Client: The target is tRNA-uridine aminocarboxypropyltransferase from Thalassotalea, possibly one domain of it. Target sequence: MSRQYCTRCHRPLVTCICEFTYPTANQVEILILQHKSEEKRTKGTAGLLALGLDKCQVFVGEDFSDDAQLNTLLNEPGFETFLLYPGEASDVAAPLEDLTKRNVRLVVLDGTWKKAYKMLQLSKNLHGLSKITLPENFTSEYHIRKHHDPRGLSTLESVVHSLSILENDTDKYQNILIGFKQFNDFQSRLAHTGGN
The binder is a minibinder of 80 residues. Starting sequence: QESLYEIFLRFMRLSEKFENQGAYSPANKADIAEFDSLFKKLSKALAKRGMDLSDIAKSFDDHSDIFAKIFKEIDEDDDQ

Structure prediction before any mutation:
Amino acid sequence: MSRQYCTRCHRPLVTCICEFTYPTANQVEILILQHKSEEKRTKGTAGLLALGLDKCQVFVGEDFSDDAQLNTLLNEPGFETFLLYPGEASDVAAPLEDLTKRNVRLVVLDGTWKKAYKMLQLSKNLHGLSKITLPENFTSEYHIRKHHDPRGLSTLESVVHSLSILENDTDKYQNILIGFKQFNDFQSRLAHTGGN
Amino acid sequence: QESLYEIFLRFMRLSEKFENQGAYSPANKADIAEFDSLFKKLSKALAKRGMDLSDIAKSFDDHSDIFAKIFKEIDEDDDQ
């Protein structure tokens, strides 16, 4: 028999992640620019976000300068598009006023720091975007200390915290964090399932 | 006064600090600012020799020995 795959998450049925998704109607649209090395990683969180959030699109690559679909979105009249980036020129994320009357997008880079930096440097179409950063209580040092997670802040956590701040609604996104914890627990058990 | 080769070695050591960190996980703003400063110095030096930005970005992957030699050669040429 051929191996069967979930039609929604595209993983093998025995490792399907759909049960960890929590459908959420986000107001700020999320554009995930995913490094090509992350696309099929079993522990990657971009797929979990894309399945849960109503307004989420994923672009895979390294140099996005000539991505026609992305450029259409970045240049769309009437939209305010920000880049999530932890640089000194970035404004600290804060609640957006009158959000229901605005069309807002947040670009997020999915990869290691070096891969995300590479994507940003190569992708000229991102250089003109206004940049925001998470407050220091969400930085990797704070996250490691408070949550005892040596990996630091994941892409999923970065998106959830950004949405919670920008939309001024922490409760709305808490179930995604619960699903993320369940996802991580599941992935850890898979690493130990040598036939037992 | 610091040679490009020495700048490249510092850049590589600093990039090892980020090895297992996600895009939004760097330890502090000072390290991010230094990383960006070193990258810009190296990329400017390569651009003066007609080398593409994509070639500079390859130094992050597995071509560090080649780029170390290139920066040494640029240092030697600048001593003329």
């Amino acid at each position: 028999m051929s191996r069967q795959y979930c039609t929604r998450c595209h993983r093998p049925l025995v490792t399907c992640i759909c049960e960890f998704t929590y459908p959420t109607a986000n107001q700020v649209e999320i554009l995930i620019l995913q490094h090509k090395s992350e696309e099929k990683r079993t522990k990657g969180t971009a797929g979990l976000l894309a399945l849960g959030l109503d307004k989420c699109q994923v672009f895979v690559g390294e140099d996005f300068s000539d991505d026609a679909q992305l450029n259409t979105l970045l240049n769309e009249p009437g939209f305010e598009t920000f880049l999530l980036y932890p640089g000194e020129a970035s404004d600290v994320a804060a609640p957006l006023e009158d959000l229901t009357k605005r069309n807002v997008r947040l670009v997020v880079l999915d990869g290691t720091w070096k891969k995300a930096y590479k994507m940003l440097q190569l992708s000229k179409n991102l250089h003109g975007l206004s940049k925001i950063t998470l407050p220091e209580n969400f930085t990797s040092e704070y996250h490691i200390r408070k949550h005892h997670d040596p990996r630091g802040l994941s892409t999923l956590e970065s998106v959830v915290h950004s949405l919670s701040i920008l939309e001024n609604d922490t409760d709305k996104y808490q179930n995604i964090l619960i699903g993320f914890k369940q996802f991580n627990d599941f992935q850890s058990r898979l690493a130990h399932t040598g036939g037992n | 006064q610091e040679s490009l080769y020495e700048i490249f070695l510092r850049f590589m050591r600093l990039s090892e600090k980020f090895e297992n960190q996600g895009a939004y996980s760097p330890a502090n703003k000072a390290d991010i600012a230094e990383f960006d400063s070193l990258f810009k110095k190296l990329s400017k030096a390569l651009a003066k020799r007609g080398m593409d930005l994509s070639d500079i970005a390859k130094s992050f992957d597995d071509h560090s020995d080649i780029f170390a030699k290139i920066f040494k050669e640029i240092d030697e040429d600048d001593d003329q």
How does this starting design sit on the target?

Consultant: Its three helices gather around a target helix carrying Trp113, Lys114, Tyr117 and Lys118. From the binder, Phe18, Ile32 and Phe35 cover target Trp113, while Phe35, Phe39 and Phe60 rest against target Tyr117. Binder Tyr24 fills a mostly nonpolar pocket that includes target Leu84 and Pro86. Binder Glu19 and Asp61 pair with target Lys114 and Lys118. Nothing here has been tested at the bench: the structures are computed, and so is every effect on binding.

Client: Start with helix 2. What does Phe39Ile do?

Consultant: Phe39 lies against target Tyr117 and Gln121. The replacement is expected to hurt, so the parent stays as it is. Ile39 keeps Tyr117 but loses Gln121, while binder Asp36 picks up a hydrogen bond to target Tyr85. That one lost contact doesn't fully explain the drop.

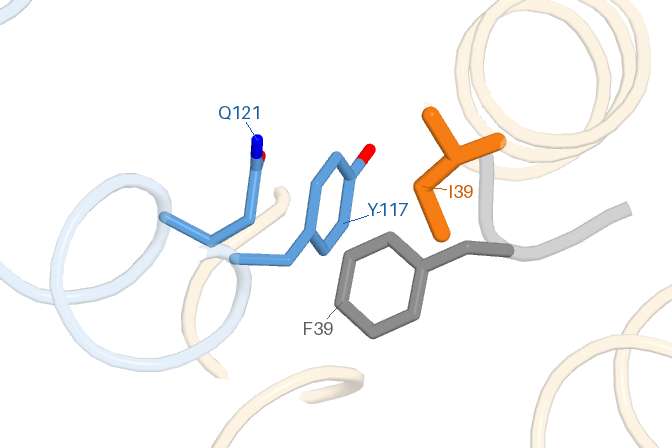
Phe39Ile, with the old side chain in gray, the new one in orange and target Tyr117 and Gln121 in blue. These views use one predicted model apiece and draw its polar contacts as dashes; the text goes by what most predictions agree on, which may be fewer bonds.

Client: And Asp36Phe, on the same helix?

Consultant: In the parent, Asp36 hydrogen-bonds to target Tyr117. Swapping it for Phe is expected to hurt badly, and the parent is kept. The model no longer places the mutant with any confidence. Phe cannot replace the polar contact, which is probably part of the problem.

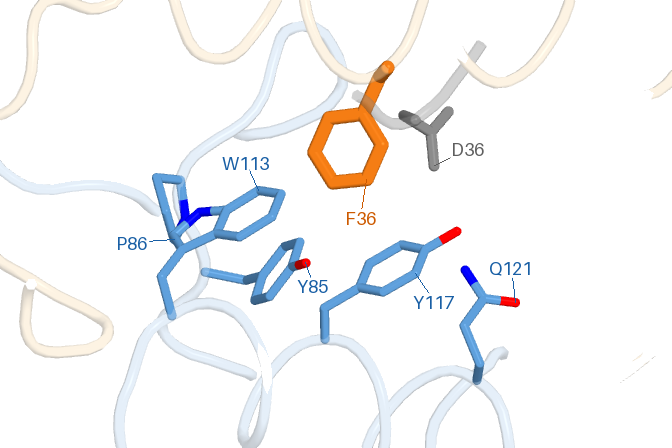
Asp36Phe, near target Tyr85, Pro86, Trp113, Tyr117 and Gln121.

Client: What about Phe18His on helix 1?

Consultant: Phe18 sits against target Trp113. Here the prediction is roughly neutral, and the parent doesn't change. His18 hydrogen-bonds to Trp113 through its own backbone, and Asp36 now touches target Tyr117, but binder Glu19 loses its salt bridge with target Lys114. His is still aromatic, which may be why so little changes overall.

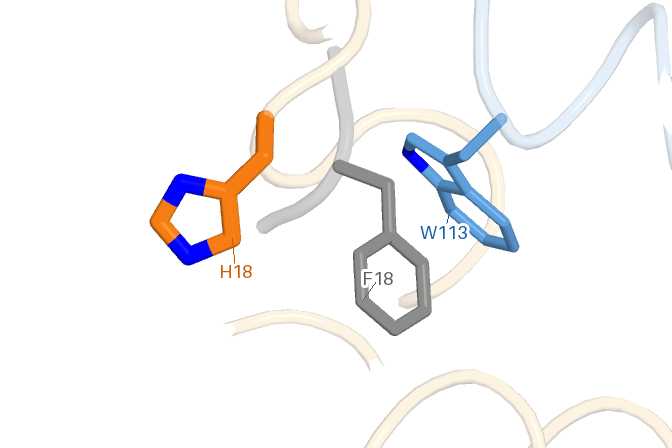
Phe18His, beside target Trp113.

Client: Next, three together: Ala27Val, Phe35Met and Leu53Ile.

Consultant: Of the three old residues, only Phe35 has steady contacts, with target Trp113 and Tyr117. The triple mutant is expected neither to help nor to hurt noticeably, so none of it is carried forward. Met35 keeps Tyr117 but gives up Trp113, Val27 just grazes target Glu136, and Ile53 touches nothing steadily. Binder Phe11 reaches Tyr117 and Asp36 bonds to target Tyr85. Met is also large and nonpolar, so it may partly stand in for Phe, though the three effects can't be separated.

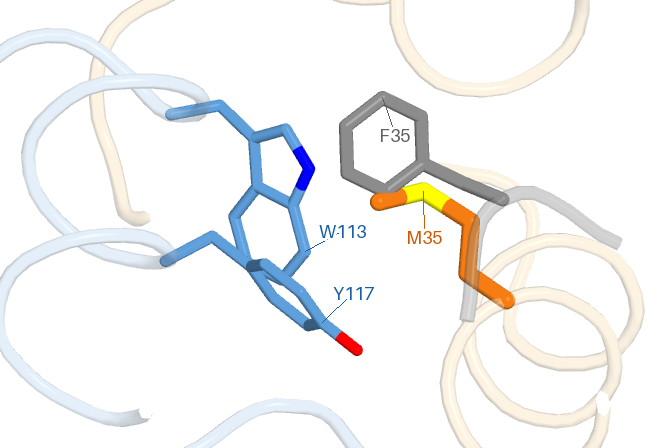
Phe35Met, from the triple mutant, near target Trp113 and Tyr117.

Client: Tyr24 looks well buried. What if it becomes Arg?

Consultant: Tyr24 packs on target Leu84, Pro86, Val108 and Ser158, and hydrogen-bonds to the backbone of Leu84 and Leu109. Tyr24Arg is expected to hurt, and the parent holds. Arg24 rests on target Ser154 instead, and the backbone bonds from binder Gln21 and Ala23 to target Trp113 and Gly111 disappear. A charged side chain is likely a poor match for so nonpolar a pocket.

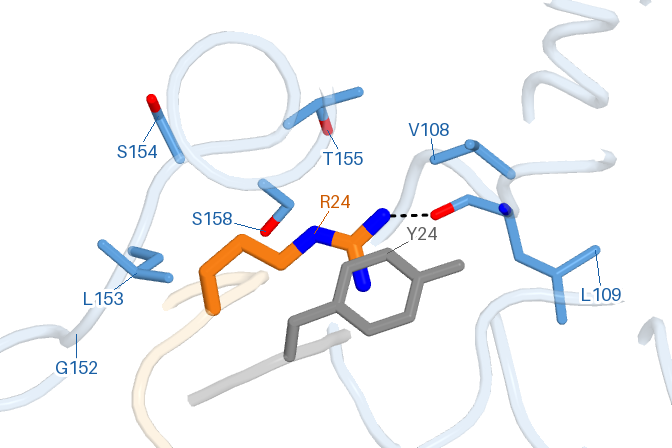
Tyr24Arg, near target Val108, Leu109, Gly152, Leu153, Ser154, Thr155 and Ser158.

Client: Then Tyr24Asp, combined with Ala27Gly and Phe60Pro?

Consultant: This mutant gives up the same Tyr24 contacts, plus those of Phe60 with target Tyr117 and Lys118; Ala27 has none to lose. It is expected to hurt severely, and the parent remains. No trustworthy placement comes out of the model. Asp would bring charge to the nonpolar pocket, and Pro tends to break helices, but the blame can't be divided among the three.

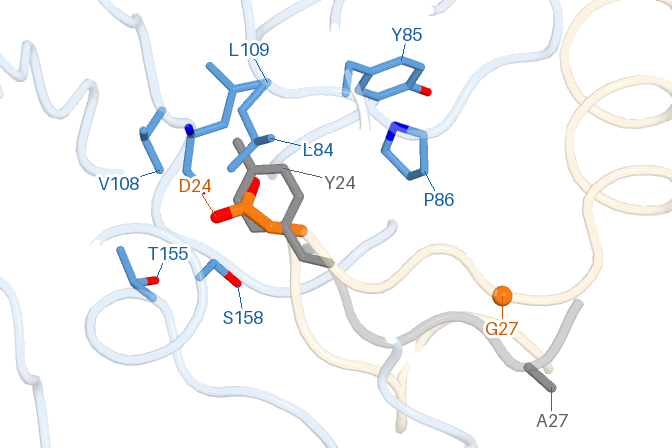
Tyr24Asp and Ala27Gly, near target Leu84, Tyr85, Pro86, Val108, Leu109, Thr155 and Ser158.

Client: Does Leu4Ala matter, near the start of helix 1?

Consultant: Leu4 has no steady contact with the target. The expected effect is close to nil, and the parent keeps its Leu. Ala4 touches nothing on the target either, which fits a position outside the interface.

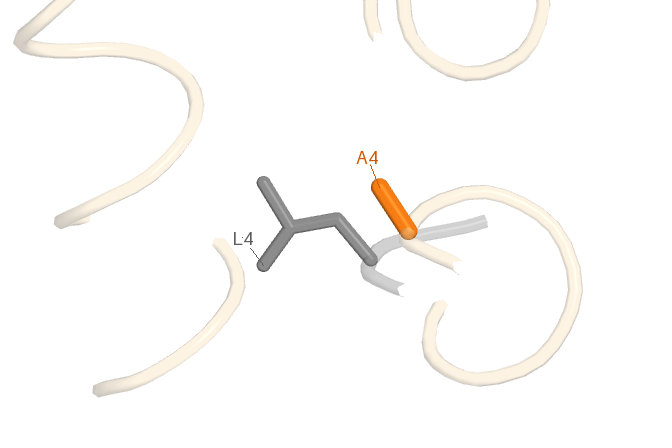
Leu4Ala, with no target residue close enough to be drawn.

Client: Now Ala27Arg, by itself, in the loop before helix 2.

Consultant: Ala27 makes no steady contact. This replacement is expected to help, so Arg27 enters the parent. Its side chain lies against target Trp113, binder Gln21 now touches target Arg151, and Asp36 bonds to target Tyr85. The likely reason is reach: Arg is long enough to use a surface that Ala leaves empty.

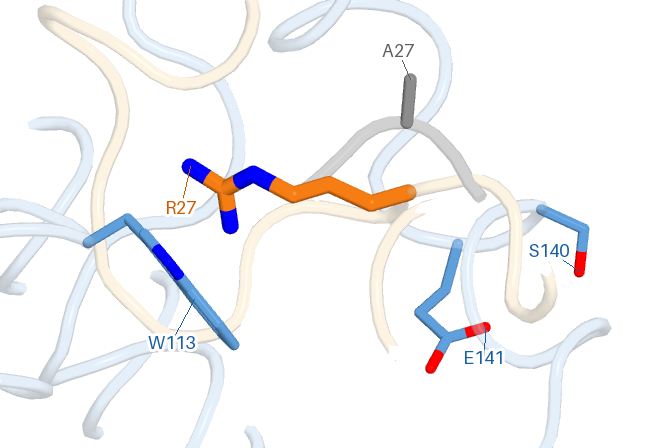
Ala27Arg, near target Trp113, Ser140 and Glu141.

Client: With Arg27 in place, what does Asn20Gln do?

Consultant: Asn20 only brushes target Thr112 and Arg151. The mutant is expected to hurt, and the parent stands. Gln20 is just as loosely engaged, but the whole binder shifts. Glu19 gains hydrogen bonds to the backbone of target Trp113 and Lys114, while Gln21 and Ala23 lose their backbone bonds to Trp113 and Gly111. Those losses may outweigh the gains.

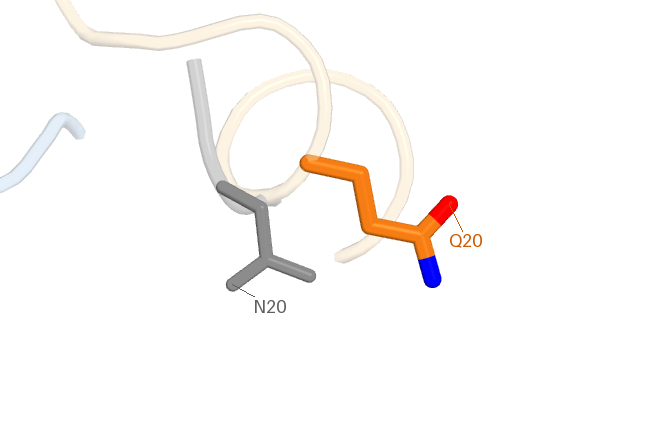
Asn20Gln, with the old binder laid onto the new pose and no target residue close enough to be drawn.

Client: Over to helix 3: Lys58Glu?

Consultant: Lys58 hydrogen-bonds to target Lys118 through its backbone, not its side chain. The charge reversal is expected to hurt a great deal, leaving the parent unchanged. The model finds no reliable placement for it. Target Glu62 is nearby, so repulsion between like charges is possible, but the contacts don't settle it.

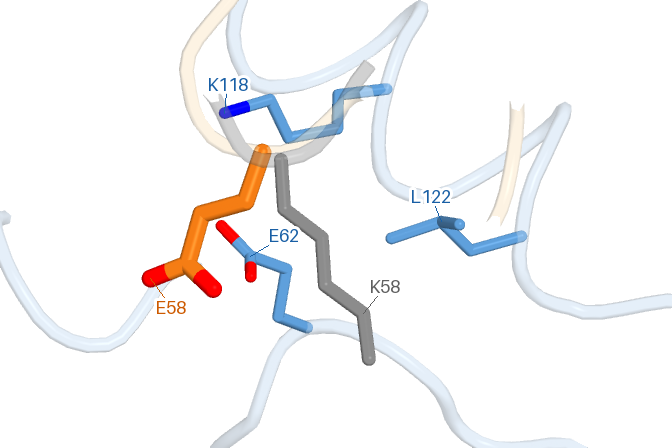
Lys58Glu, laid onto the earlier design's pose, near target Glu62, Lys118 and Leu122.

Client: Asp61Glu keeps the charge. Is that safe?

Consultant: Asp61 now forms a salt bridge with target Lys114. Even this mild replacement is expected to hurt, so Asp stays in the parent. Glu61 keeps the salt bridge, yet Gln21 loses target Arg151 and Ile32 loses target Trp113. The extra length may disturb the fit elsewhere.

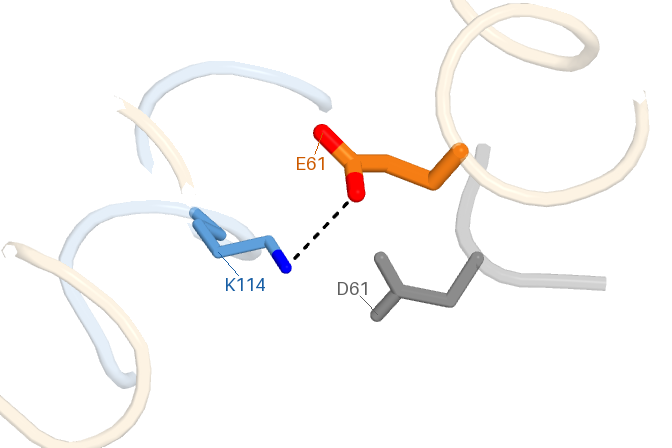
Asp61Glu, beside target Lys114.

Client: Another triple: Ala23Glu, Phe39Ser and Lys58Met.

Consultant: Ala23 and Lys58 make backbone bonds to target Gly111 and Lys118, and Phe39 covers target Tyr117 and Gln121. Together the three are expected to help, and all are carried forward. The binder shifts again. Glu23's side chain bonds to Gly111's backbone and packs on target Ala116, despite lying near the like-charged Asp110. Met58 packs on target Leu122, while Ser39 touches nothing steadily. Binder Phe11, Ser15 and Glu16 gain contacts with target Tyr117, Trp113 and Lys114; Gln21 and Arg27 lose theirs. A nonpolar Met suits Leu122, but no single change can be credited.

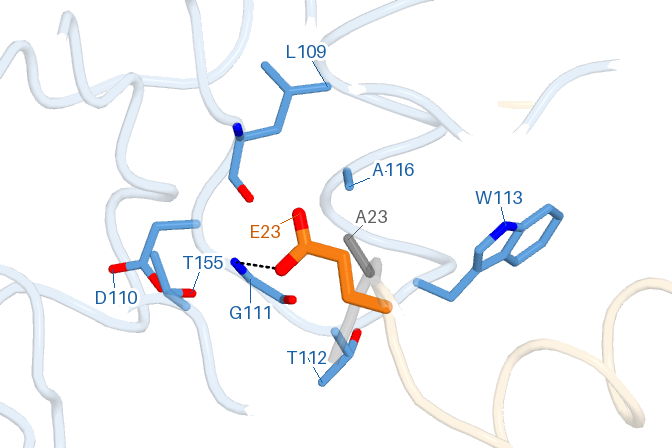
Ala23Glu, from the triple mutant, near target Leu109, Asp110, Gly111, Thr112, Trp113, Ala116 and Thr155.

Client: From that parent, Ile32Lys?

Consultant: Ile32 packs on target Gly87 and Glu88. Lys is expected to hurt severely here, and the parent keeps Ile. The mutant has no dependable pose. Trading a nonpolar side chain for a charged one probably costs packing, and having Glu88 nearby doesn't appear to make up for it.

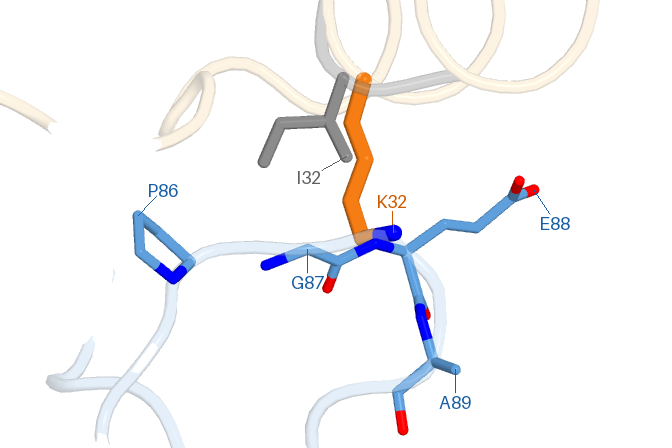
Ile32Lys, laid onto the earlier design's pose, near target Pro86, Gly87, Glu88 and Ala89.

Client: And Asp52Asn, in the loop before helix 3?

Consultant: Asp52 forms a salt bridge with target Lys124. Its replacement is expected to hurt, so the parent is retained. Asn52 makes no steady contact. It is similar in size but uncharged, so the lost salt bridge is the natural explanation.

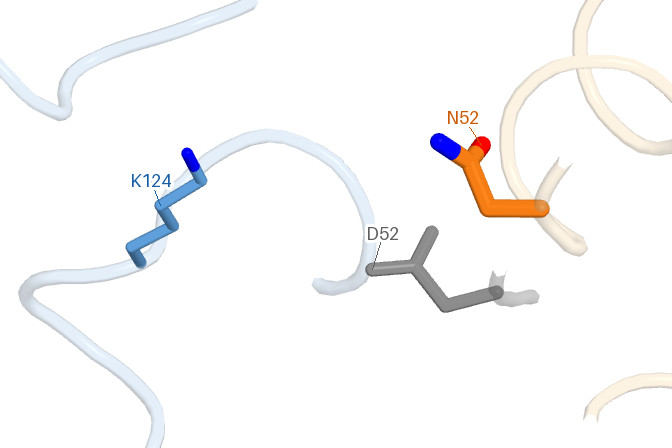
Asp52Asn, beside target Lys124.

Client: Back to position 18, this time Phe18Leu.

Consultant: Phe18 still lies against target Trp113. The prediction is that Leu hurts binding badly, and the parent goes on with Phe. Leu18 does touch Trp113, and Ile32 gains Pro86 and Trp113, but Ser15 loses Trp113 and Glu23 loses Gly111 and Ala116. Losing the aromatic ring next to Trp113 is a plausible cause.

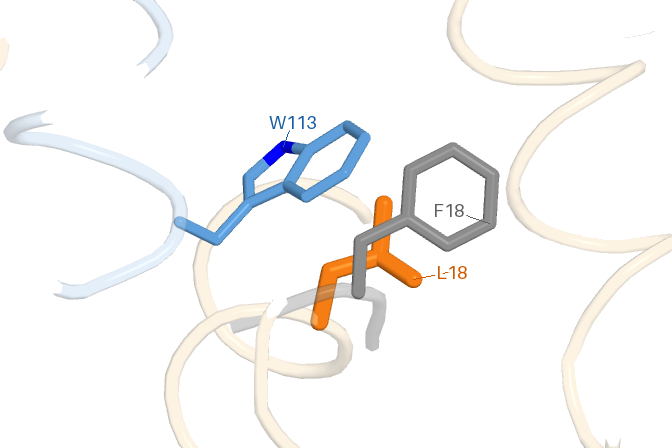
Phe18Leu, beside target Trp113.

Client: Phe18Tyr keeps a ring. What if it comes with Glu23His and Pro26Trp?

Consultant: The old residues contact target Trp113 (Phe18), Gly111 and Ala116 (Glu23), and Glu136 and Thr139 (Pro26). As a set, the replacements are expected to hurt heavily, and the parent is untouched. The model has no confident placement for them. The bulk of Trp26 may be hard to fit, but the set doesn't show which change is at fault.

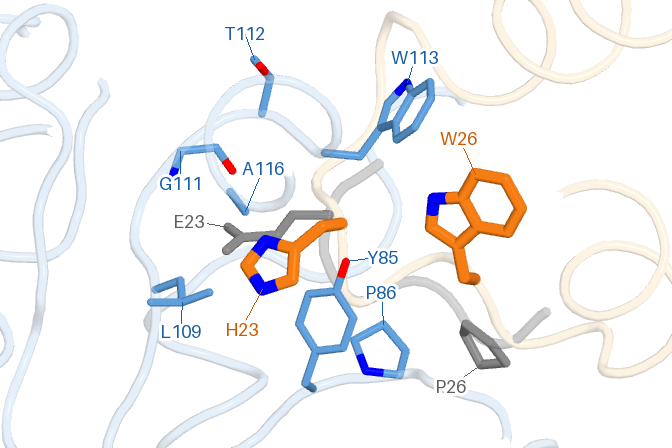
Glu23His and Pro26Trp, near target Tyr85, Pro86, Leu109, Gly111, Thr112, Trp113 and Ala116.

Client: Position 20 again: Asn20Glu?

Consultant: Asn20 barely meets target Pro150. Glu is expected to help substantially, and it joins the parent. Glu20 itself has no steady contact. Around it, Gln21 and Gly22 gain backbone bonds with target Gly152 and Trp113, while Ser15 loses Trp113 and Glu23 loses Gly111 and Ala116, moving near the like-charged Glu38. Gln is about as long as Glu, so charge may matter more than length, but the contacts don't account for so large a gain.

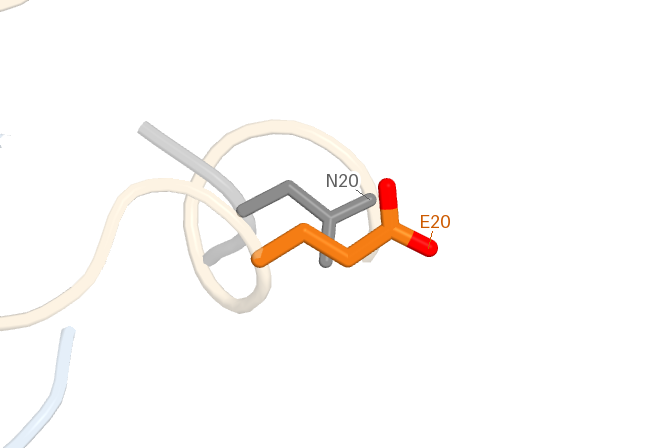
Asn20Glu, with no target residue close enough to be drawn.

Client: Which design is the overall best, and how does it compare with the start?

Consultant: It is this last parent, carrying Asn20Glu, Ala23Glu, Ala27Arg, Phe39Ser and Lys58Met. It is predicted to bind far better than the starting design, with a confidently modelled interface. Final sequence: QESLYEIFLRFMRLSEKFEEQGEYSPRNKADIAEFDSLSKKLSKALAKRGMDLSDIAMSFDDHSDIFAKIFKEIDEDDDQ

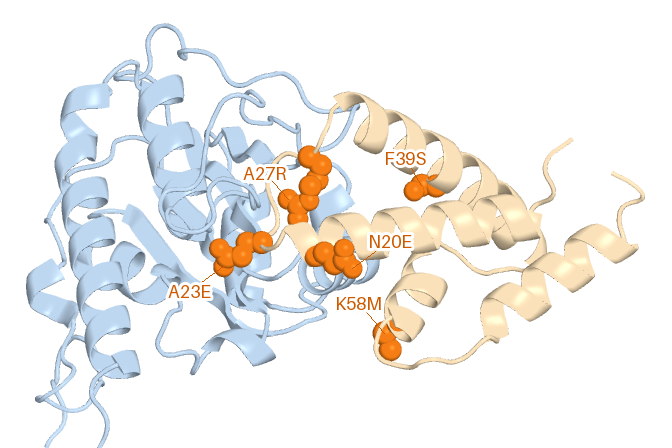
The whole final complex, with the target in pale blue, the binder in pale orange and the side chains that differ from the start as orange spheres.

Client: So what does this target want from a binder?

Consultant: The predictions favor nonpolar cover over target Trp113 and Tyr117, framed by acids that meet the surrounding lysines. Position 18 wants an aromatic: Phe is best supported, His looks neutral and Leu poor, while Tyr was only seen within a failing set. Position 24 favors Tyr in its nonpolar pocket; Arg is expected to hurt, and Asp appears only in a poor combination. Ile suits position 32, where Lys does not. Phe35 spans both target aromatics, though Met may be tolerable.

Among the polar positions, Asp36 should not become Phe. Asp52 needs its charge for target Lys124, and Asp61 is preferred even over Glu for the lysines at 114 and 118. Arg27 adds useful reach towards Trp113. At position 20, Glu is favored and Gln is not, for reasons the contacts leave open.

Some lessons stay tentative. Glu23, Ser39 and Met58 arrived together, so their separate worth is unknown, and Ile at 39 is expected to hurt on its own. At 58, Glu is the one to avoid. Broadly, the predictions advise against putting charge into the nonpolar contacts, removing acids that face lysines, or assuming that a similar side chain will fit equally well.